Nanobody mutants against 6-carboxy-5,6,7,8-tetrahydropterin synthase

The target is a bacterial 6-carboxy-5,6,7,8-tetrahydropterin synthase.

Target sequence: MPGVYEIYVKDHFAAAHVLKGYDGNCSNMHGHNWIVEAYIQCTKLDHLGMGIDFMDVKSAVTDVLSKLDHTTLNDLPEFCNMNPTSENVAKFLYTQLSRHLNTEHITVTKVMVFESPGCGSSYREV

Starting nanobody, numbered sequentially along the chain: QVQLVESGGGLVQAEGSLRLSCLVSGDVPDRYSLGWYRQAPGKQREFVARILTTGSAAYADSVRGRFTISKDNSKKTLYLQMGSLQPEDTAVYYCRLFSGGGYWGQGTQVTVSS

A model of the two together, with the target as the first chain:
Amino acid sequence: MPGVYEIYVKDHFAAAHVLKGYDGNCSNMHGHNWIVEAYIQCTKLDHLGMGIDFMDVKSAVTDVLSKLDHTTLNDLPEFCNMNPTSENVAKFLYTQLSRHLNTEHITVTKVMVFESPGCGSSYREV
Amino acid sequence: QVQLVESGGGLVQAEGSLRLSCLVSGDVPDRYSLGWYRQAPGKQREFVARILTTGSAAYADSVRGRFTISKDNSKKTLYLQMGSLQPEDTAVYYCRLFSGGGYWGQGTQVTVSS
């Protein structure tokens, strides 16, 4: 079976959210330093042995995260009809990063989002 | 230090084609990539297309199959070939150079009439 290469980039953003409909004290507005991990698969290397340049991945991640950084996620159009859970944030980031980075040989395969160091959600498509 | 000058915008009828150019000059970094963004009136600037440092191209879903990004290194020029244009493509189109931070051109207006 042919192998694939996988590239990993980690970044972060600061944002607040509230989960509407949740029963209990966690329904109050609160903020997190969110950690984002993006995984990109490459099926071909160039003549330098690179599948994708980390600079391209990092700048795409920074650009996408800038939409969320220093905001209240509930106020964003992307979350007007859903709770901005780590699951929904992961799907949003996956979708945006795929649009910025996917090519014939490069695919964003998974995005993980952590609202705290021990608690994260991921989104991927098959 | 880096200058990006867009050209090629104008008025075009729906289903028409247009080719944008972006001349890159000044103290260009050793490693960089180039892309196109656009901003329609009253909307946020949005990603259109990018050529990665490896030469591969990526496109927003709304333009995939209709737009083609390319560059000519000898002319230091980035291109955006836009086909099957629709009124929704009306926007100011910006060239961007990525190298750590980012550099923006002044933009060129594209107006697609119905």

All structures and outcomes here are computed predictions, judged at the binding interface rather than measured.

The first mutant is S33G, in CDR1 of the nanobody, where the serine hydrogen bonds to target D56. The predicted call is that it reduces binding. The mutant has no reliable placement on the target. Glycine lacks a hydroxyl and makes the backbone more flexible, and either could explain the loss. S33 stays.

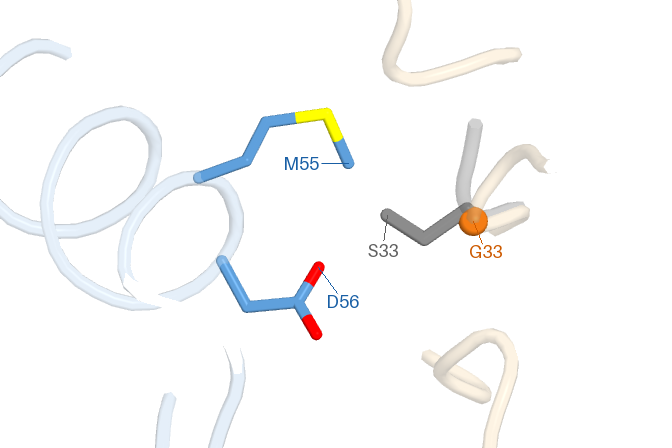
S33G overlaid on the earlier pose near target M55 and D56, with the old side chain gray, the new one orange and the target blue. In every panel, a dashed line is a polar contact in that particular model; some don't hold up in repeat predictions, and the text doesn't count them.

R31Y replaces a CDR1 arginine that forms a salt bridge with target D53. Its predicted affinity is greatly diminished versus the working design, and no convincing complex emerges. Tyrosine can donate a hydrogen bond but carries no charge, so the likely cost is leaving D53 without a positive partner. R31 is kept.

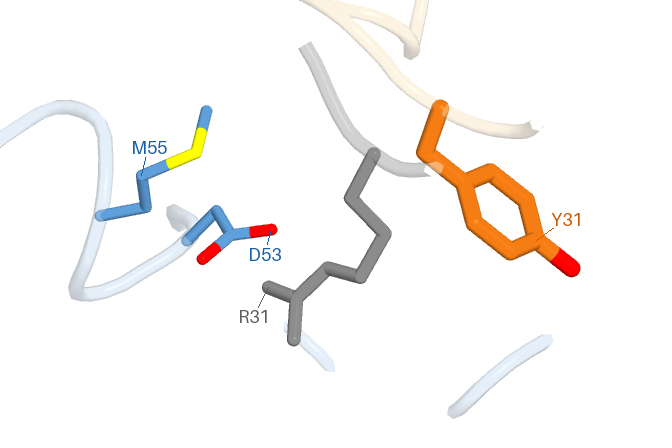
R31Y superimposed on the earlier pose, beside target D53 and M55.

R50L, Y59L and R96H come together. In CDR2, R50 lies against target D56, pairs with its charge and hydrogen bonds to target S59, while nanobody Y59 only grazes target R99. In CDR3, R96 forms a salt bridge with target D63. The computed consequence for complex formation is a large loss, with no dependable pose. Removing two arginines that face an acidic helix is a plausible cause, though the three effects cannot be separated. None is kept.

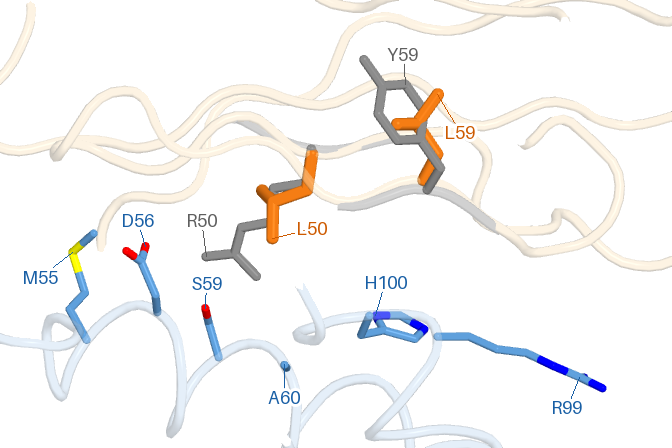
R50L and Y59L on the earlier pose, with target D56, S59, R99 and H100.

The next mutant combines S33Q with two CDR2 mutations, L52R and S56A. Nanobody S33 hydrogen bonds to target D56, L52 rests on target I52 and D56, and S56 sits against target T103. In silico, affinity declines sharply relative to the working design, and the position of the nanobody becomes uncertain. Glutamine may be too long for the serine's hydrogen bond, and arginine puts a charge beside a hydrophobic isoleucine, but no single mutation can be blamed. All three are dropped.

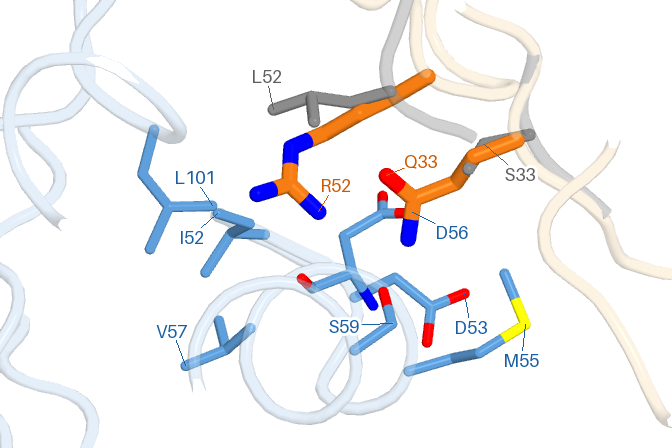
L52R and S33Q overlaid on the earlier pose, near target I52, D53, D56 and L101.

L52W alone enlarges the CDR2 leucine that contacts target I52 and D56. Introducing it is expected to lower binding. No trustworthy pose is found, so there are no new contacts to examine. Tryptophan preserves the hydrophobic character, which suggests that its double ring is too large or the wrong shape for this space. The working design keeps L52.

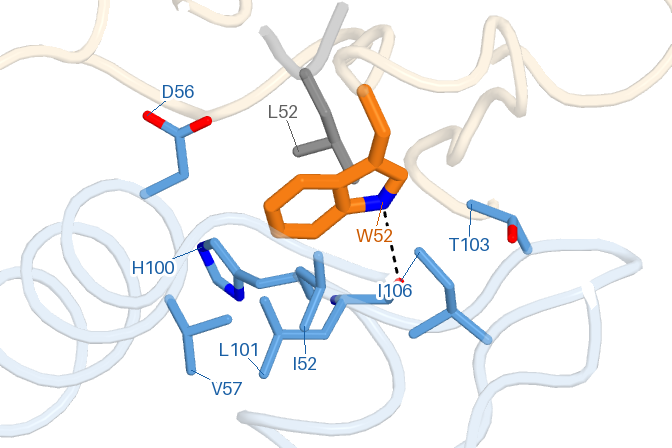
L52W among target I52, D56, V57, L101 and I106.

S56W puts a tryptophan further along CDR2, where the small serine touches only target T103. Applied to this nanobody, it is predicted to be beneficial for binding. W56 retains the T103 contact and also reaches target K44, H105 and I106. The broad ring probably covers surface that serine leaves open, lying against the isoleucine, the histidine and the hydrocarbon part of the lysine. S56W enters the working design.

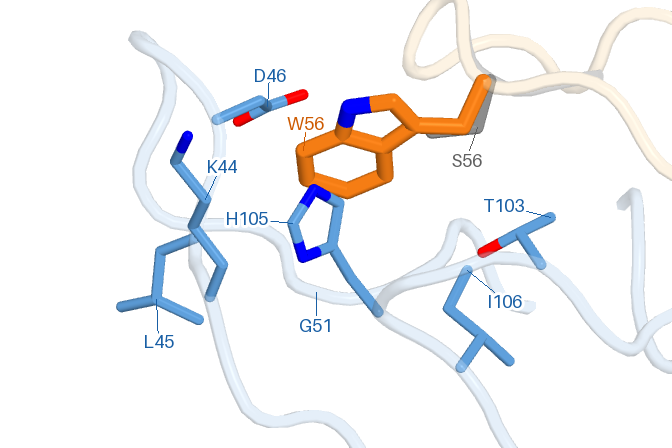
S56W with target K44, L45, D46, T103, H105 and I106.

P29F and T53R are tried as a pair. P29, in CDR1, makes no consistent contact with the target. T53, in CDR2, nestles against target D53 and D56 and hydrogen bonds to both, including a backbone bond to D56. The prediction is that the pair enhances binding. Nanobody R53 trades those contacts for a salt bridge with target D53, while R31 loses its own bridge to that aspartate and Y32 settles against target M55. F29 remains out of steady contact. The new arginine may be a better placed partner for D53, although this mutant does not separate the two mutations. Both are carried forward.

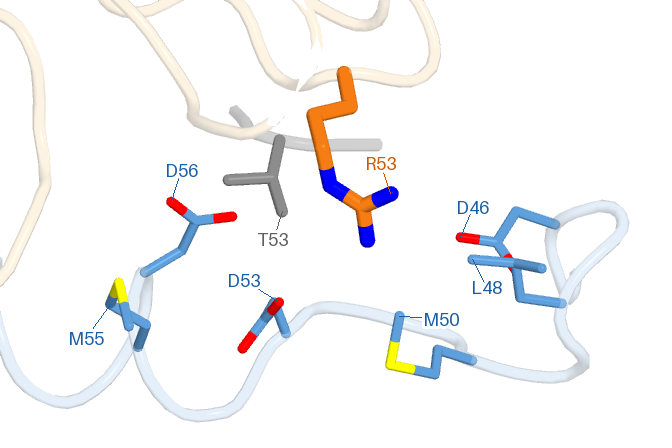
T53R with target D46, D53, M55 and D56.

R50F, T54D and R96E alter three charges at once. Nanobody R50 forms a salt bridge with target D56 and hydrogen bonds to its backbone and to target S59. T54, in CDR2, lies against target D46, and R96 pairs with target D63. Modelled affinity falls far below that of the working design. The nanobody adopts a different pose, with F50 against target A16, M29, H30 and G31, E96 hydrogen bonding to H30, and D54 brushing A14, N33 and H70. Losing two positive charges and adding two negative ones probably makes the original acidic site inhospitable. The mutant is discarded.

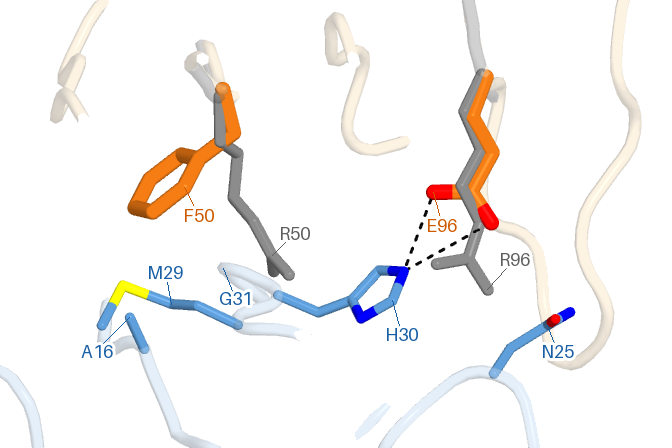
R50F and R96E with the old binder laid onto the new pose, near target A16, M29, H30 and G31.

R53T restores the original threonine in place of the arginine that pairs with target D53, leaving F29 as it is. The predicted result for the complex is a large loss, and no reliable pose remains. With F29 present, threonine evidently cannot stand in for arginine. This points to R53 as essential to the earlier gain from P29F and T53R, probably through its salt bridge, and it stays.

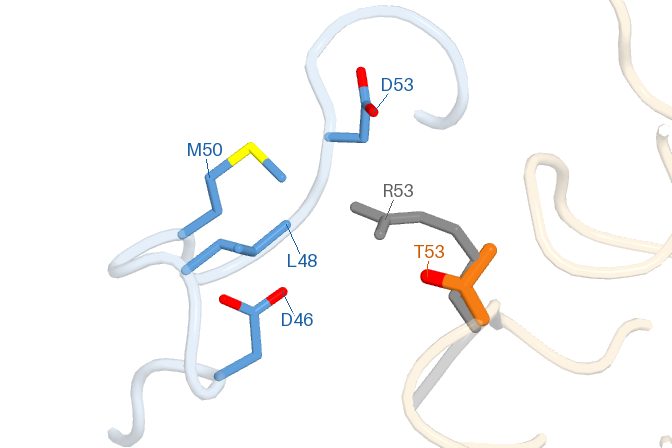
R53T superimposed on the earlier pose, with target D46, L48, M50 and D53.

R53I, T54A and F98P follow. Nanobody R53 holds the salt bridge to target D53, T54 contacts target D46, and F98 in CDR3 skims target M55, D56, S59 and D63. Computed affinity drops steeply relative to the working design, without a credible placement on the target. Like threonine, isoleucine cannot pair with the charge of D53, which may be explanation enough. Proline could also distort CDR3. The working design is unchanged.

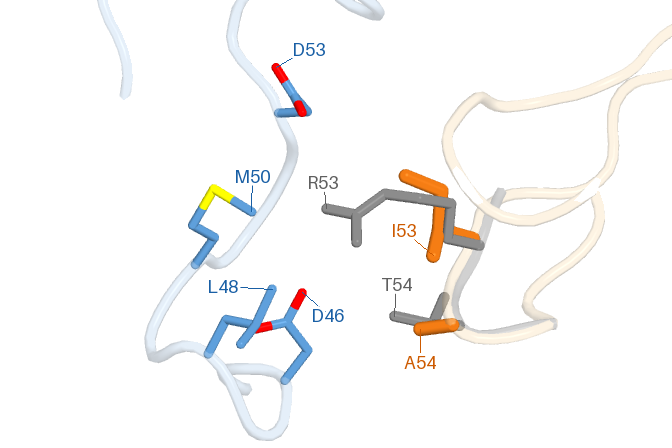
R53I and T54A on the earlier pose, near target D46, L48, M50 and D53.

L52F, T54S and F98Y are three conservative mutations. Nanobody L52 rests on target I52 and D56, T54 lies against target D46, and F98 makes only glancing contacts along the D56 to D63 helix and with target M55. Introducing them is predicted to raise binding. F52 keeps the leucine's contacts and extends to target L101 and T103. S54 only grazes D46, and Y98 lightly touches target S59 and D63. Elsewhere, nanobody R50 regains close contact with target D56 and Y32 leaves target M55. A single ring may fill space that leucine cannot and tryptophan overcrowds, but the gain belongs to the set. All three join the working design.

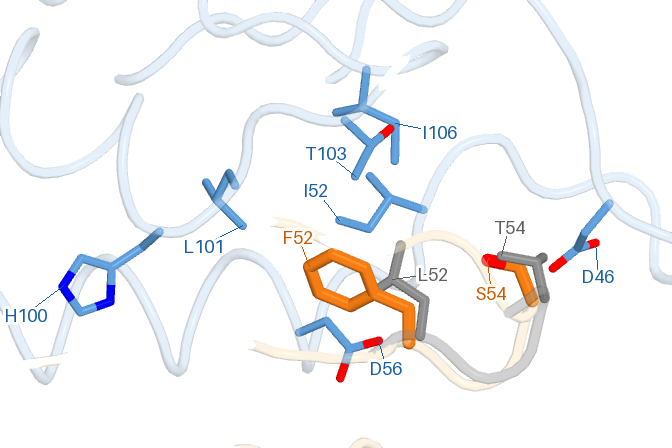
L52F and T54S with target D46, I52, D56, L101 and T103.

F52L, S54Y and A58P all fall in CDR2. F52 spans target I52, D56, L101 and T103, S54 grazes target D46, and A58 sits on target L101. The combination is predicted to be highly detrimental to binding. L52 retreats to I52 and D56, Y54 reaches target H47, L48 and M50, and P58 contacts target H100, L101 and T103. Nanobody Y32, R53 and Y98 gain contacts with target M55, D56 and S59 respectively, but framework D61 loses its salt bridge to target R99. That loss, the smaller residue at 52 or strain from proline may outweigh the added contacts. The mutant is set aside.

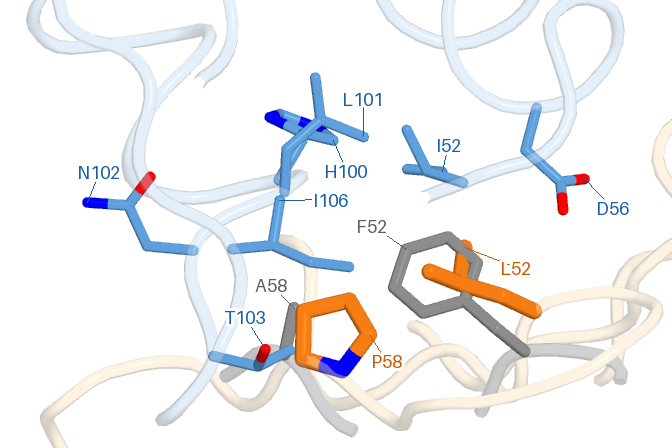
F52L and A58P with target I52, D56, H100, L101 and T103.

S54G removes the CDR2 serine side chain that lightly touches target D46. The computed call is reduced binding. G54 has no consistent target contact, while nanobody D61 gains some packing against target R99. So small a change in contacts does not explain the result well, and extra flexibility in the loop is one possibility. S54 stays.

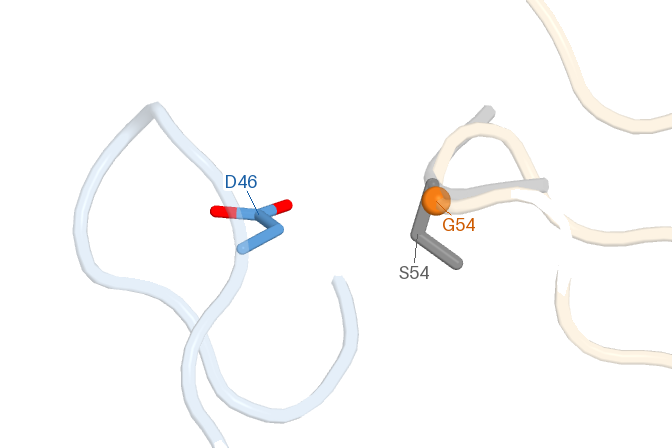
S54G beside target D46.

A57N and R96K are paired next. A57 in CDR2 brushes target N102 and T103, and R96 forms the salt bridge with target D63. Predicted affinity is much diminished versus the working design. N57 brushes the same two residues and K96 still pairs with D63, so the contacts do not account for the drop. Lysine may be a poorer partner than arginine, or asparagine may disturb CDR2. Neither is adopted.

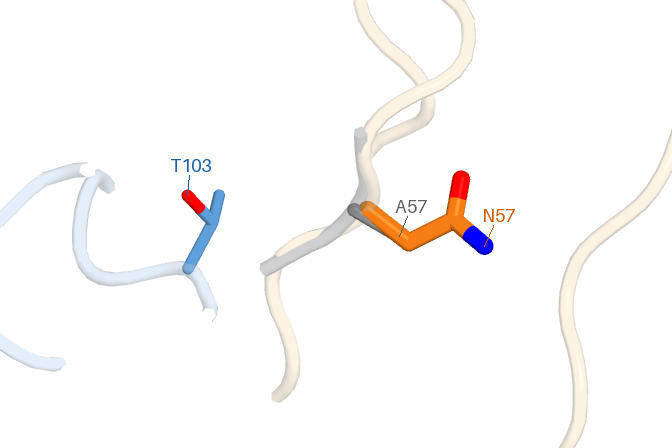
A57N beside target T103.

R53F, W56Y and R96F place an aromatic residue at each of three nanobody positions. R53 and R96 pair with target D53 and D63, and W56 now covers target K44, L45, D46, T103, H105 and I106. The modelled effect on complex formation is a large loss, with no dependable pose. Phenylalanine cannot replace either salt bridge, and tyrosine offers less surface than tryptophan. Any of these could contribute, and none is carried forward.

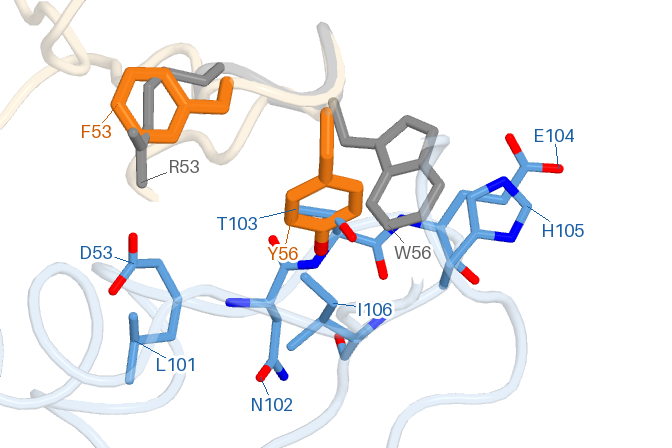
W56Y and R53F overlaid on the earlier pose, with target D53, T103, H105 and I106.

S54G returns together with Y59E. Nanobody S54 grazes target D46, and Y59 just reaches target R99 and N102. In silico, affinity declines far below the working design. G54 and E59 keep those faint contacts, and the glutamate forms no salt bridge with R99. The loss is larger than for S54G alone, which suggests that Y59E adds a cost. The contacts do not show why, though the tyrosine may support the nanobody's own fold. Both are rejected.

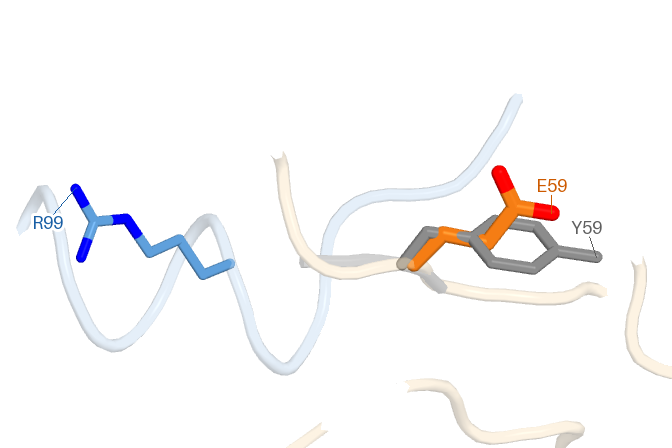
Y59E beside target R99.

F52L, S54M and W56L put aliphatic side chains across CDR2. F52 contacts target I52, D56, L101 and T103, S54 brushes target D46, and W56 covers target K44 to D46, T103, H105 and I106. Introducing them is expected to lower binding greatly. L52 keeps only I52 and D56, and L56 only T103. Nanobody M54 packs against target D46 and I52, and Y32 returns to target M55. These additions probably cannot make up for the surface lost with the two rings. The working design stands.

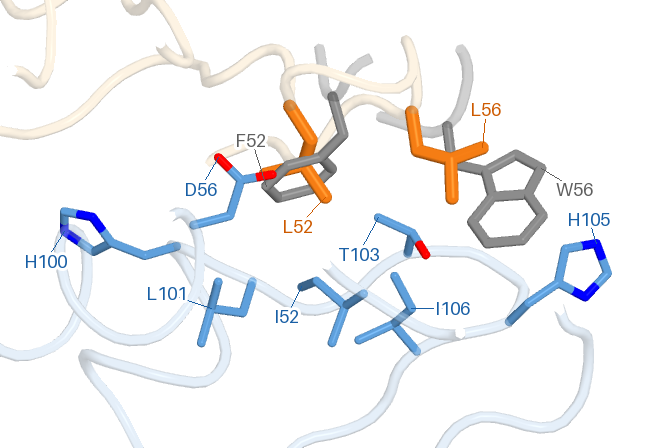
W56L and F52L with target I52, D56, L101, T103, H105 and I106.

The best design overall carries P29F, L52F, T53R, T54S, S56W and F98Y. It is predicted to bind far better than the starting nanobody, with moderate confidence in the modelled interface.

Final sequence: QVQLVESGGGLVQAEGSLRLSCLVSGDVFDRYSLGWYRQAPGKQREFVARIFRSGWAAYADSVRGRFTISKDNSKKTLYLQMGSLQPEDTAVYYCRLYSGGGYWGQGTQVTVSS

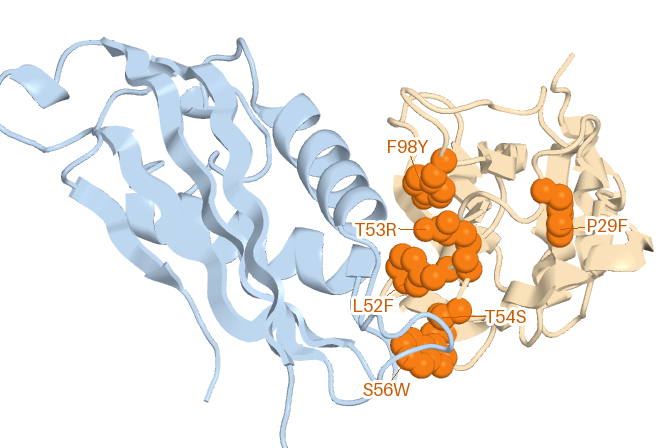
The whole final complex, with the target pale blue, the nanobody pale orange and the side chains that differ from the start as orange spheres.

The predictions favor a binder that meets the target's aspartates with arginines and hydrogen bond donors. Nanobody R53 pairs with target D53, R50 and S33 engage target D56, and R96 and framework Y37 engage target D63. R50 also hydrogen bonds to target S59. Beside this acidic stretch, the predictions favor aromatic packing from CDR2, with phenylalanine at 52 against target I52, L101 and T103, and tryptophan at 56 across target K44 to D46, T103, H105 and I106. Nanobody A58 on target L101, F47 on target R99 and H100, and the salt bridge from D61 to target R99 complete the interface.

The predictions disfavor tryptophan at nanobody position 52, glycine at 33 or 54, tyrosine at 31 in the starting design and a return to threonine at 53 once F29 is present. Every mutant that replaces R50 or R96, shrinks W56 or changes Y59 also fares much worse, although each includes other mutations. Additional contacts do not appear to help when they come at the expense of the salt bridges or the two CDR2 rings.